The target is a bacterial HicA family toxin from a type II toxin-antitoxin system.

Target sequence: MKLPRDLGGVELARLLCKHFGYRQVNQEGSHMILQTDAPRSHRLSVPAHPVLRPGTLNAILRAVADAKGIAKEDILRHL

Starting antibody Fv, with each chain numbered sequentially: VH: QVQLVQSGSELKKPGASVKVSCKASEYTLTKEGVNWVKQAPGQGFEWMGWIDTITDEPTYAQGFTGRFVFSLDTSVSTAYLQISSLKAEDTATYYCANTKNFALAYWGQGTTVTVSS VL: DVVMTQTPPSLPVNPGEPASISCRSSQSLQDSDGNNYLHWYLQKPGQSPQLLIYKASNRFSGVPDRFSGSGSGTDFTLKISWVEAEDVGVYFCSQSFEHSRTFGGGTKLEIK

Backbone model:
């Protein structure tokens, strides 16, 4: 699956909260700090950029996939 | 240096409303979320929740989901806590605070709300 | 919610003596990267709280180095290597590991 070219940070954060068991627990500058407790505690920083650069987006998707024990494609299907 | 200045203390009757303001001295409000903390007289602290300054979305702690409303006016670098239908148990000092390193690093001076008939 | 238990509730000390305050959490506050999301605050009489230690062991800016924090997981300690008159007040631990923050019940430090 291709990475979306127009996905914003706020949109990604909302998707992760709605579908992947994250919630926003903190803010550091323009970064939303998300946390999940299952299967283990994991914290993730998502920049609130209107459009995420492909490298940043890919790094976030990989971090979520690793934390949840799923494929990056499982996340992309909700985009 | 971060400075949070809160509105003055208030004496209210049961059933009234109060709106506490928390003004950042600089543009700090737009950089960090605003947490609200309650301290009843002679008691410890109760975290009430926070509001992020990216989406203006509040998060309320359990027990503060009803009569409590957090809001922001970023044009004047000010956060607000509104408490409606005041009860005697709302008598407390209310603090706003910004986070740094996940800690509540910068605190307002507190606003004491006294609810008395 | 994570329950934070502080001991002792009251701590009278002579000036120049050490002090130690314990904080226990009902669950681990350590994340996968080893950070412990436990913080220490002091509320001096008539003042708002001030941050002393963040993430278990890091002194906040302007805090004297006679204050130190240690511990991990569920057990944490704040130490004052020597107590001064200005240290009087109520000390609180707090956790930010869960989405809701909780505080210990406080330790009132008094000069004998």
């Amino acid at each position: 699956m291709k990475l979306p070219r127009d996905l914003g940070g706020v949109e990604l954060a909302r998707l992760l909260c709605k579908h992947f068991g994250y919630r926003q627990v903190n803010q550091e500058g323009s970064h939303m700090i998300l946390q999940t407790d299952a299967p283990r505690s994991h914290r993730l920083s998502v920049p609130a950029h209107p459009v995420l650069r492909p490298g940043t987006l890919n790094a976030i998707l990989r971090a979520v996939a690793d934390a949840k024990g799923i494929a990056k494609e499982d996340i992309l299907r909700h985009l | 240096q971060v400075q949070l200045v809160q509105s003055g203390s208030e004496l209210k009757k049961p059933g009234a409303s109060v709106k506490v303001s928390c003004k950042a001295s600089e543009y700090t409000l737009t950089k960090e979320g605003v947490n609200w903390v309650k301290q009843a007289p002679g008691q410890g602290f109760e975290w009430m929740g926070w509001i992020d300054t990216i989406t203006d979305e509040p998060t309320y702690a359990q027990g503060f989901t009803g009569r409590f409303v957090f809001s922001l006016d970023t044009s004047v670098s000010t956060a607000y806590l509104q408490i409606s239908s005041l009860k005697a148990e709302d008598t407390a000092t209310y603090y706003c605070a910004n986070t740094k390193n996940f800690a509540l690093a910068y605190w307002g001076q507190g606003t004491t709300v006294t609810v008395s008939s | 919610d994570v329950v934070m238990t502080q001991t002792p509730p009251s701590l009278p000390v002579n000036p120049g003596e050490p002090a130690s305050i314990s904080c226990r959490s009902s669950q681990s506050l350590q994340d996968s990267d080893g950070n412990n999301y436990l913080h220490w605050y002091l509320q001096k009489p008539g003042q708002s709280p001030q941050l002393l230690i963040y993430k278990a062991s890091n002194r906040f800016s302007g805090v004297p180095d006679r204050f130190s924090g240690s511990g991990s997981g569920t057990d944490f300690t704040l130490k004052i290597s020597w107590v001064e008159a200005e240290d009087v007040g109520v000390y609180f631990c707090s956790q930010s590991f869960e989405h809701s923050r909780t505080f210990g019940g406080g330790t009132k430090l008094e000069i004998k």

All structures and binding effects described here are computed predictions, not laboratory measurements.

The first mutant carries heavy Glu32Ser, in CDR-H1, where the glutamate only grazes target Gln27, Glu28 and Gly29. Predicted binding drops, so the starting design remains the parent, the best design so far and the base for the next swap. Serine still brushes target Gln27 and Gly29, and hydrogen bonds appear from heavy Asp52 to target Gln24 and from the heavy Asn101 backbone to target Glu28. These contacts do not explain the loss.

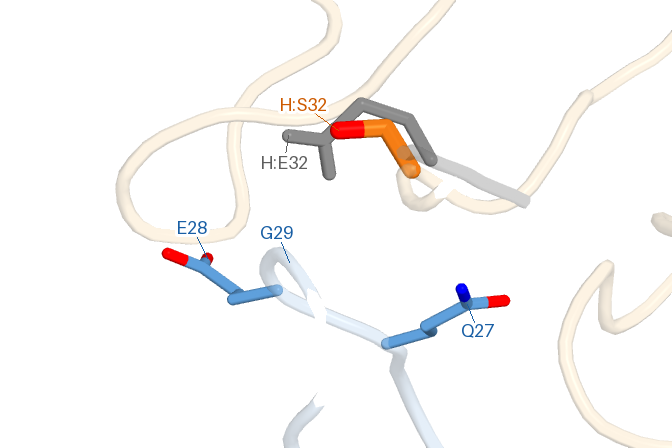
Heavy Glu32Ser, with the old side chain in gray, the new one in orange, and target Gln27, Glu28 and Gly29 in blue. Only one of the repeated predictions is pictured each time, with dashes for its possible hydrogen bonds; only those that persist from model to model count as bonds in the text.

Heavy Ile54Trp replaces a CDR-H2 isoleucine that nestles against target Gln27, Ser30, Met32 and Ala48. This form is predicted to grip the target far less tightly, and the parent stays. The model cannot place the mutant reliably, so its contacts are unknown. A plausible reading is that the broad indole ring overfills a space suited to a compact aliphatic group.

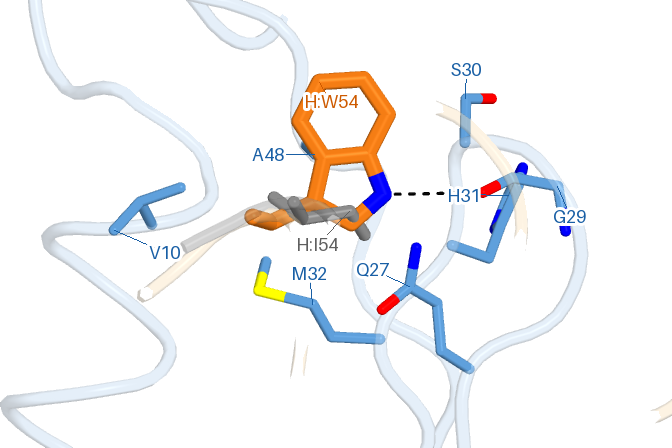
Heavy Ile54Trp among target residues including Gln27, Ser30, Met32 and Ala48.

Heavy Phe102His changes the CDR-H3 ring that lies against target Asn26, Ile33 and Arg43. Compared with the parent, it produces looser modelled binding and is dropped. Histidine hydrogen-bonds to target Asn26, Glu28 and Arg43 and still leans on Asn26 and Arg43, but loses Ile33. The new polar bonds, which must compete with water, probably cannot repay that lost hydrophobic contact.

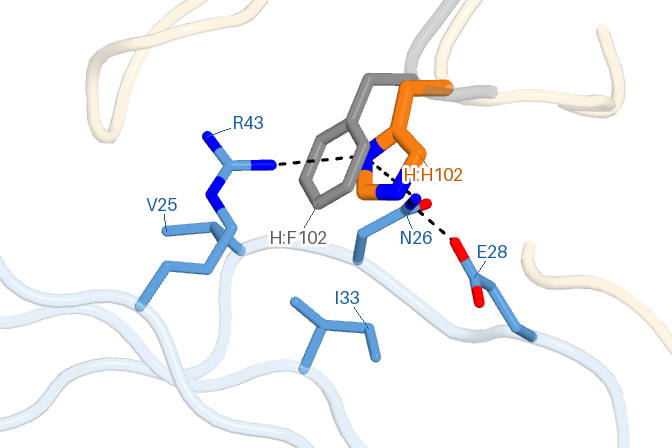
Heavy Phe102His with target Val25, Asn26, Glu28, Ile33 and Arg43.

Heavy Gly33Arg adds a long, charged side chain where the CDR-H1 backbone hydrogen-bonds to target Gln27. Taken on its own, the swap appears to strongly disfavor predicted binding, and glycine stays. No dependable bound arrangement emerges. With the backbone so close to the target, there may simply be no room for arginine.

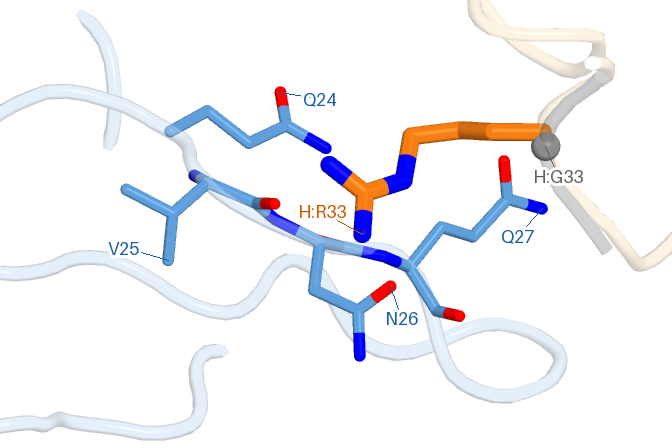
Heavy Gly33Arg laid onto the parent's pose, with target Gln24, Val25, Asn26 and Gln27.

Heavy Thr55Val exchanges a hydroxyl for a methyl on a CDR-H2 residue that rests against target Val10. According to the prediction, this mutant binds worse than the parent, so it is set aside. Its bound geometry is uncertain, leaving no contacts to explain the result. Since the two side chains are nearly the same shape, the hydroxyl may matter to the loop or its hydration.

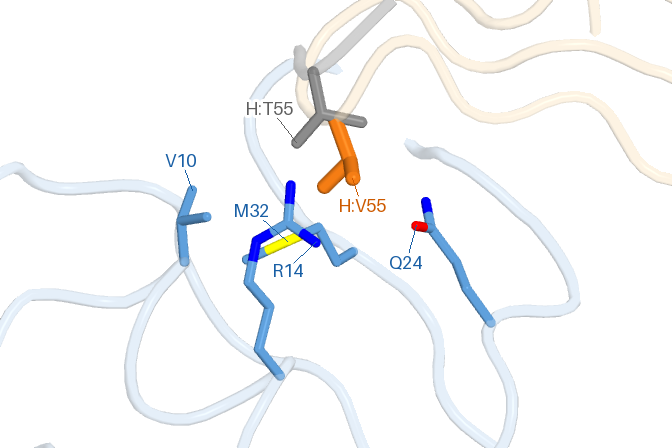
Heavy Thr55Val with target Val10, Arg14, Gln24 and Met32.

Light Glu98Pro alters a CDR-L3 glutamate that forms a salt bridge with target Arg23 and sits near the like charge of target Asp37. In the model, the mutant looks like a better binder and becomes the parent. Proline rests on target Gln35, and its backbone hydrogen-bonds to target Arg43.

The neighbors rearrange too. Light Ser96 and Phe97 give up backbone bonds to target Arg43, and light Phe97 also loses its bond to target Gln35 but now packs against Arg43. Light His99 gains a hydrogen bond to target Asp37, and heavy Phe102 reaches target Glu28. Relief of charge repulsion and a stiffer loop may together outweigh the lost salt bridge.

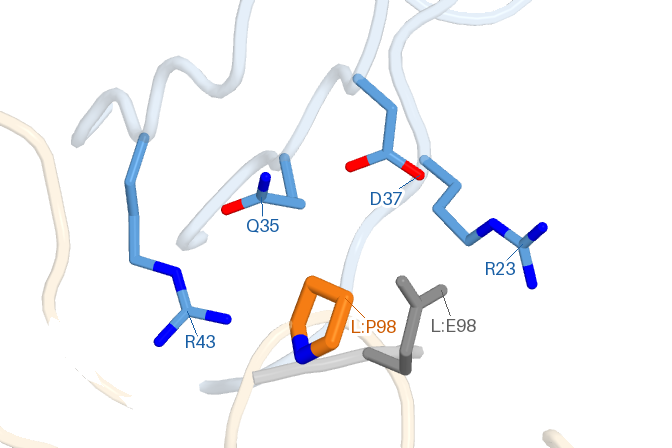
Light Glu98Pro with target Arg23, Gln35, Asp37 and Arg43.

Heavy Asp52Met replaces a CDR-H2 aspartate in faint contact with target Gln24 and Gln27. Binding rises, per the model, and the swap joins light Glu98Pro in the parent. Methionine settles against both glutamines and target Met32. The gain could come from that packing, or from removing a charge that has no strong partner on this uncharged patch.

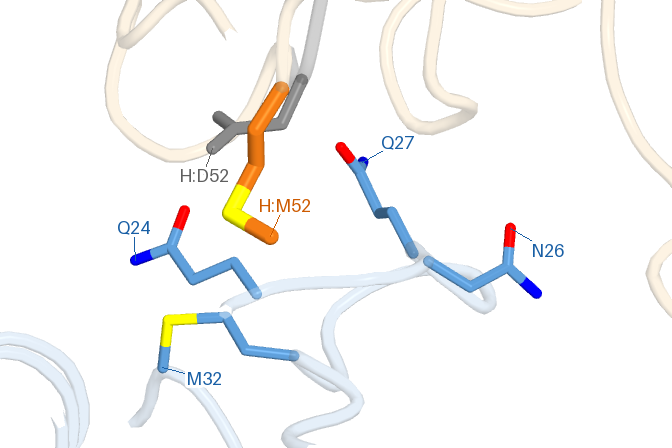
Heavy Asp52Met with target Gln24, Asn26, Gln27 and Met32.

Heavy Met52Thr puts a small polar residue in place of the methionine lying against target Gln24, Gln27 and Met32. This form is expected to grip the target about as tightly, and the parent keeps methionine. Threonine and the heavy Gly33 backbone each gain a hydrogen bond to target Gln27, while light His99 closes on target Asp37. Since such different side chains fare alike, shedding the aspartate's charge may be what counts most.

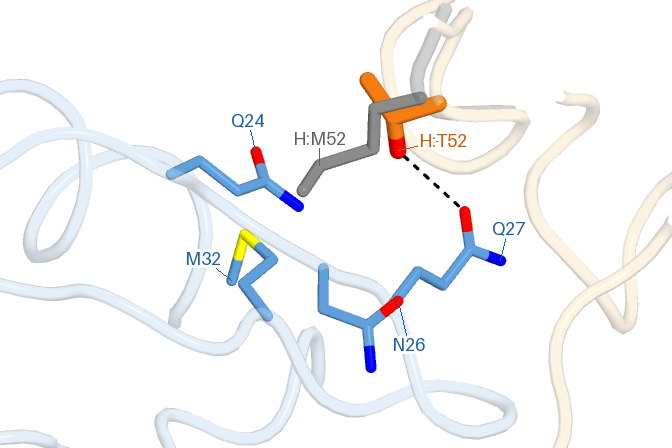
Heavy Met52Thr with target Gln24, Asn26, Gln27 and Met32.

Heavy Thr99His enlarges a CDR-H3 residue that hydrogen-bonds to target Asn26. Set against the parent, it produces looser computed binding and is not kept. Histidine retains that bond, presses on target Asn26 and adds a bond to the backbone of target Gln27. The extra contacts do not account for the loss, though fitting a ring here may cost strain.

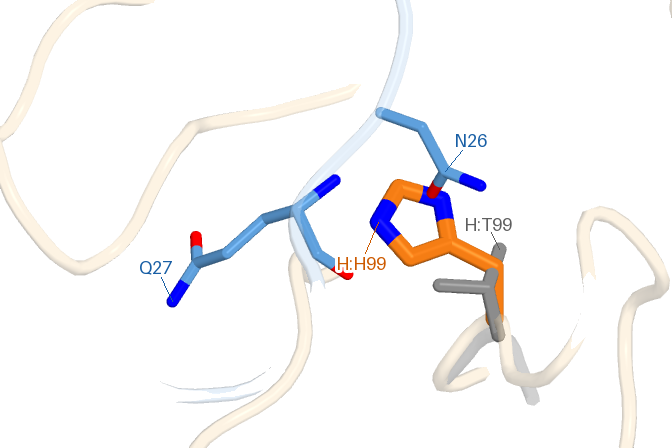
Heavy Thr99His with target Asn26 and Gln27.

Heavy Gly33Val places a small branched side chain on the glycine, which in this parent only skims target Gln27. By itself, the swap appears highly unfavorable for modelled binding, and the parent stands. Valine meets target Asn26 and Gln27, and the heavy Ile54 backbone gains a bond to the latter. However, heavy Trp50 loses target Gln27, and heavy Thr99 loses its bond to target Asn26. Even modest bulk seems to displace established contacts.

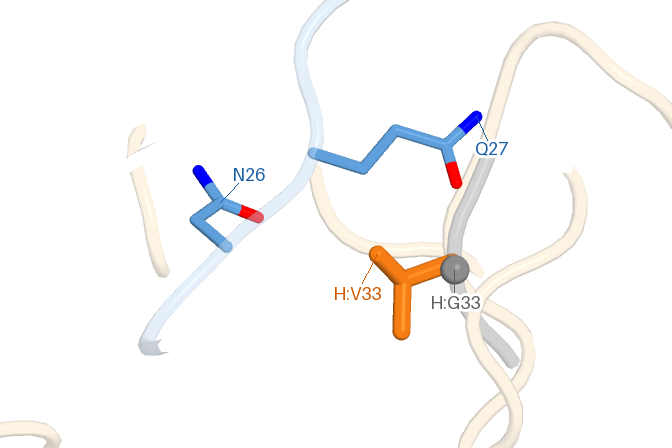
Heavy Gly33Val with target Asn26 and Gln27.

Heavy Phe102Leu substitutes an aliphatic side chain for the ring that now spans target Asn26, Glu28, Ile33 and Arg43. The prediction has this mutant binding worse than the parent, so phenylalanine stays. Leucine reaches only target Asn26. Together with the histidine result, this suggests that the site needs both a flat ring and a nonpolar surface.

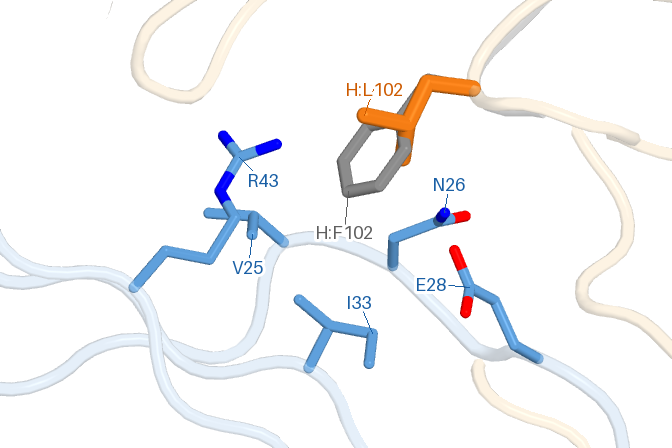
Heavy Phe102Leu with target Val25, Asn26, Glu28, Ile33 and Arg43.

Light Asp31Asn neutralizes a CDR-L1 residue that has no lasting contact with the target. In the model, it looks like neither a better nor a worse binder, and the parent is unchanged. Asparagine brushes target Ser41 and Arg43, and light His99 gains packing against target Asp37. These touches are probably too light to matter.

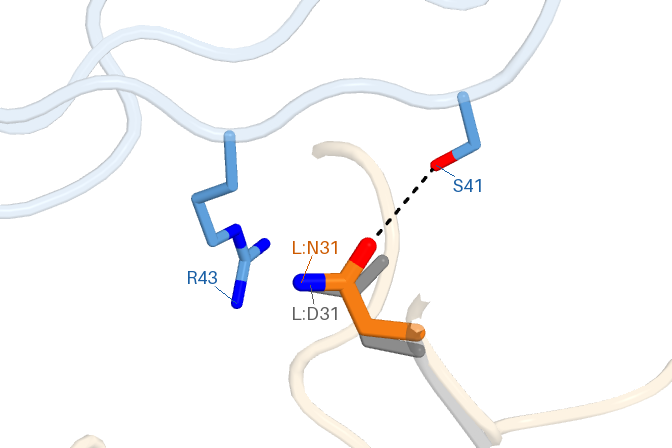
Light Asp31Asn with target Ser41 and Arg43.

Heavy Glu57Gln neutralizes a CDR-H2 glutamate that forms a salt bridge with target Arg14 and a hydrogen bond with target Gln24. Predicted binding holds roughly steady, and glutamate is retained. Glutamine loses both interactions and merely grazes target Gln24. The salt bridge may earn little more than it costs to draw its charges out of water.

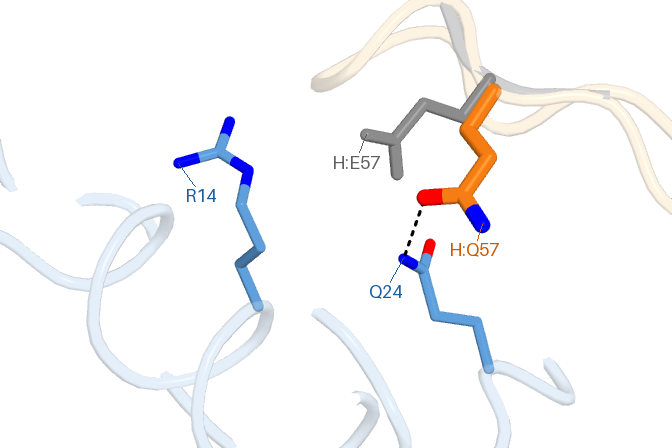
Heavy Glu57Gln with target Arg14 and Gln24.

Light Tyr37Glu replaces a CDR-L1 tyrosine that makes only glancing contact with target Arg43. This form is predicted to grip the target more tightly and becomes the parent, keeping both earlier swaps. Glutamate forms a salt bridge with target Arg43. Light Asp31 now lies against that arginine, while light Ser32 bonds to its backbone and rests on target His42. A complementary charge probably helps draw the loop onto this strand.

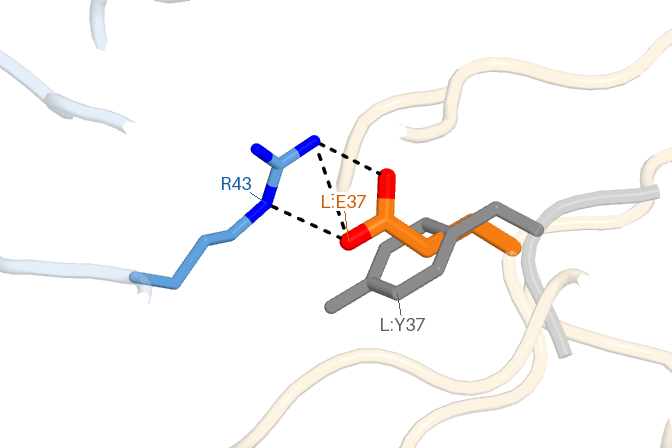
Light Tyr37Glu with target Arg43.

Heavy Gly33Tyr introduces an aromatic ring at the glycine that still just skims target Gln27. Compared with the parent, it produces far looser predicted binding and is discarded. Tyrosine lies against target Asn26 and Gln27, but heavy Trp50 loses target Gln27 and heavy Phe102 loses target Arg43. Charged, branched and aromatic replacements all fare badly here, which points to a lack of space.

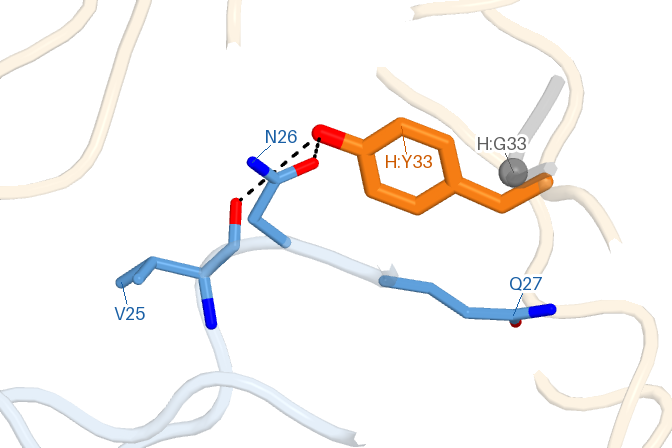
Heavy Gly33Tyr with target Val25, Asn26 and Gln27.

Heavy Glu32Phe puts a ring in place of the glutamate that lightly touches target Gln27 and Gly29. Taken alone, the swap appears about neutral for computed binding and is not carried forward. Phenylalanine only grazes target Gln27, and heavy Glu57 picks up a hydrogen bond to target Gln24. The charge at heavy position 32 seems dispensable, though the contacts do not show why serine fares worse.

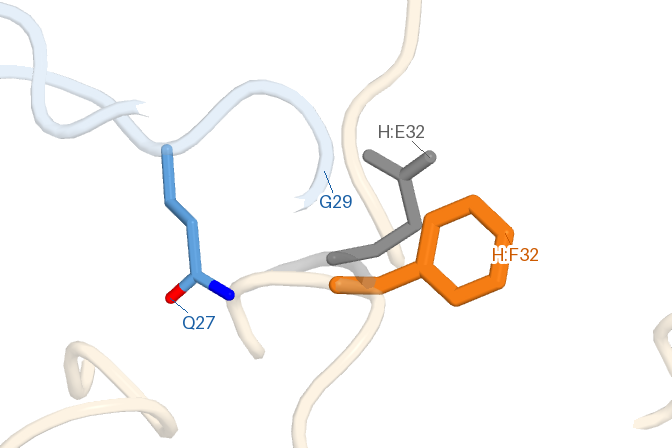
Heavy Glu32Phe with target Gln27 and Gly29.

Light Phe97Asp brings a negative charge to CDR-L3, where the phenylalanine lies against target Arg43. According to the prediction, this mutant binds far worse than the parent, which is kept. Aspartate finds no stable target partner. Light Pro98 gains contact with target Val25, but heavy Phe102 loses target Glu28 and Ile33, and light Ser32 loses target His42. The ring probably braces the interface across both chains, a job that a short acid cannot do even near an arginine.

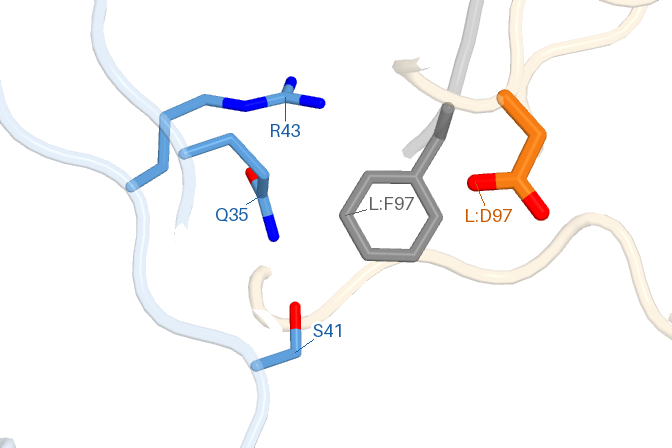
Light Phe97Asp with target Gln35, Ser41 and Arg43.

The best design overall is heavy Asp52Met + light Tyr37Glu + light Glu98Pro. It is predicted to bind far better than the starting antibody, and its interface is modelled with confidence.

Final sequence: VH: QVQLVQSGSELKKPGASVKVSCKASEYTLTKEGVNWVKQAPGQGFEWMGWIMTITDEPTYAQGFTGRFVFSLDTSVSTAYLQISSLKAEDTATYYCANTKNFALAYWGQGTTVTVSS VL: DVVMTQTPPSLPVNPGEPASISCRSSQSLQDSDGNNELHWYLQKPGQSPQLLIYKASNRFSGVPDRFSGSGSGTDFTLKISWVEAEDVGVYFCSQSFPHSRTFGGGTKLEIK

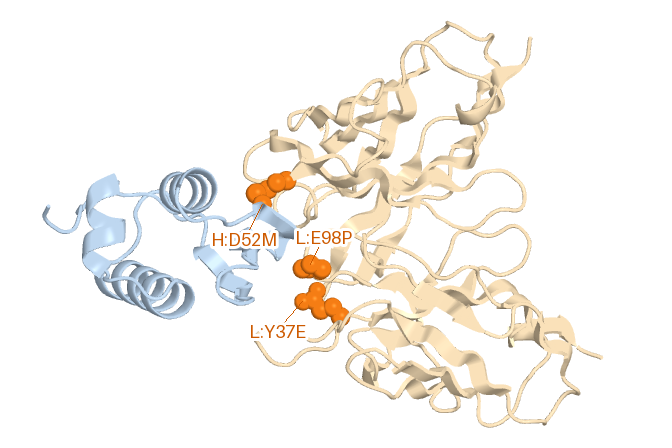
The whole final complex, with the target in pale blue, the binder in pale orange and the side chains that differ from the start as orange spheres.

The predictions favor a heavy chain that fits closely along the target from Gln24 to Gly29. Heavy Trp50 covers much of this stretch, heavy Thr53 and Thr99 hydrogen-bond to target Gln27 and Asn26 respectively, and the CDR-H1 backbone adds further bonds. In the heavy chain, the model prefers glycine at 33, an uncharged methionine or threonine at 52, isoleucine at 54, threonine at 55 and 99, and phenylalanine at 102. From the light chain, it favors surrounding target Arg43 with an acid at 37, an aromatic ring at 97 and proline at 98.

The predictions argue against added bulk at heavy 33, 54 and 99, against giving up heavy Phe102 or light Phe97, and against an acid at light 98 beside target Asp37. The charges at heavy 57 and light 31 appear optional in the parents where they are tested. Above all, the model favors preserving the existing close fit, since extra hydrogen bonds alone do not ensure better predicted binding.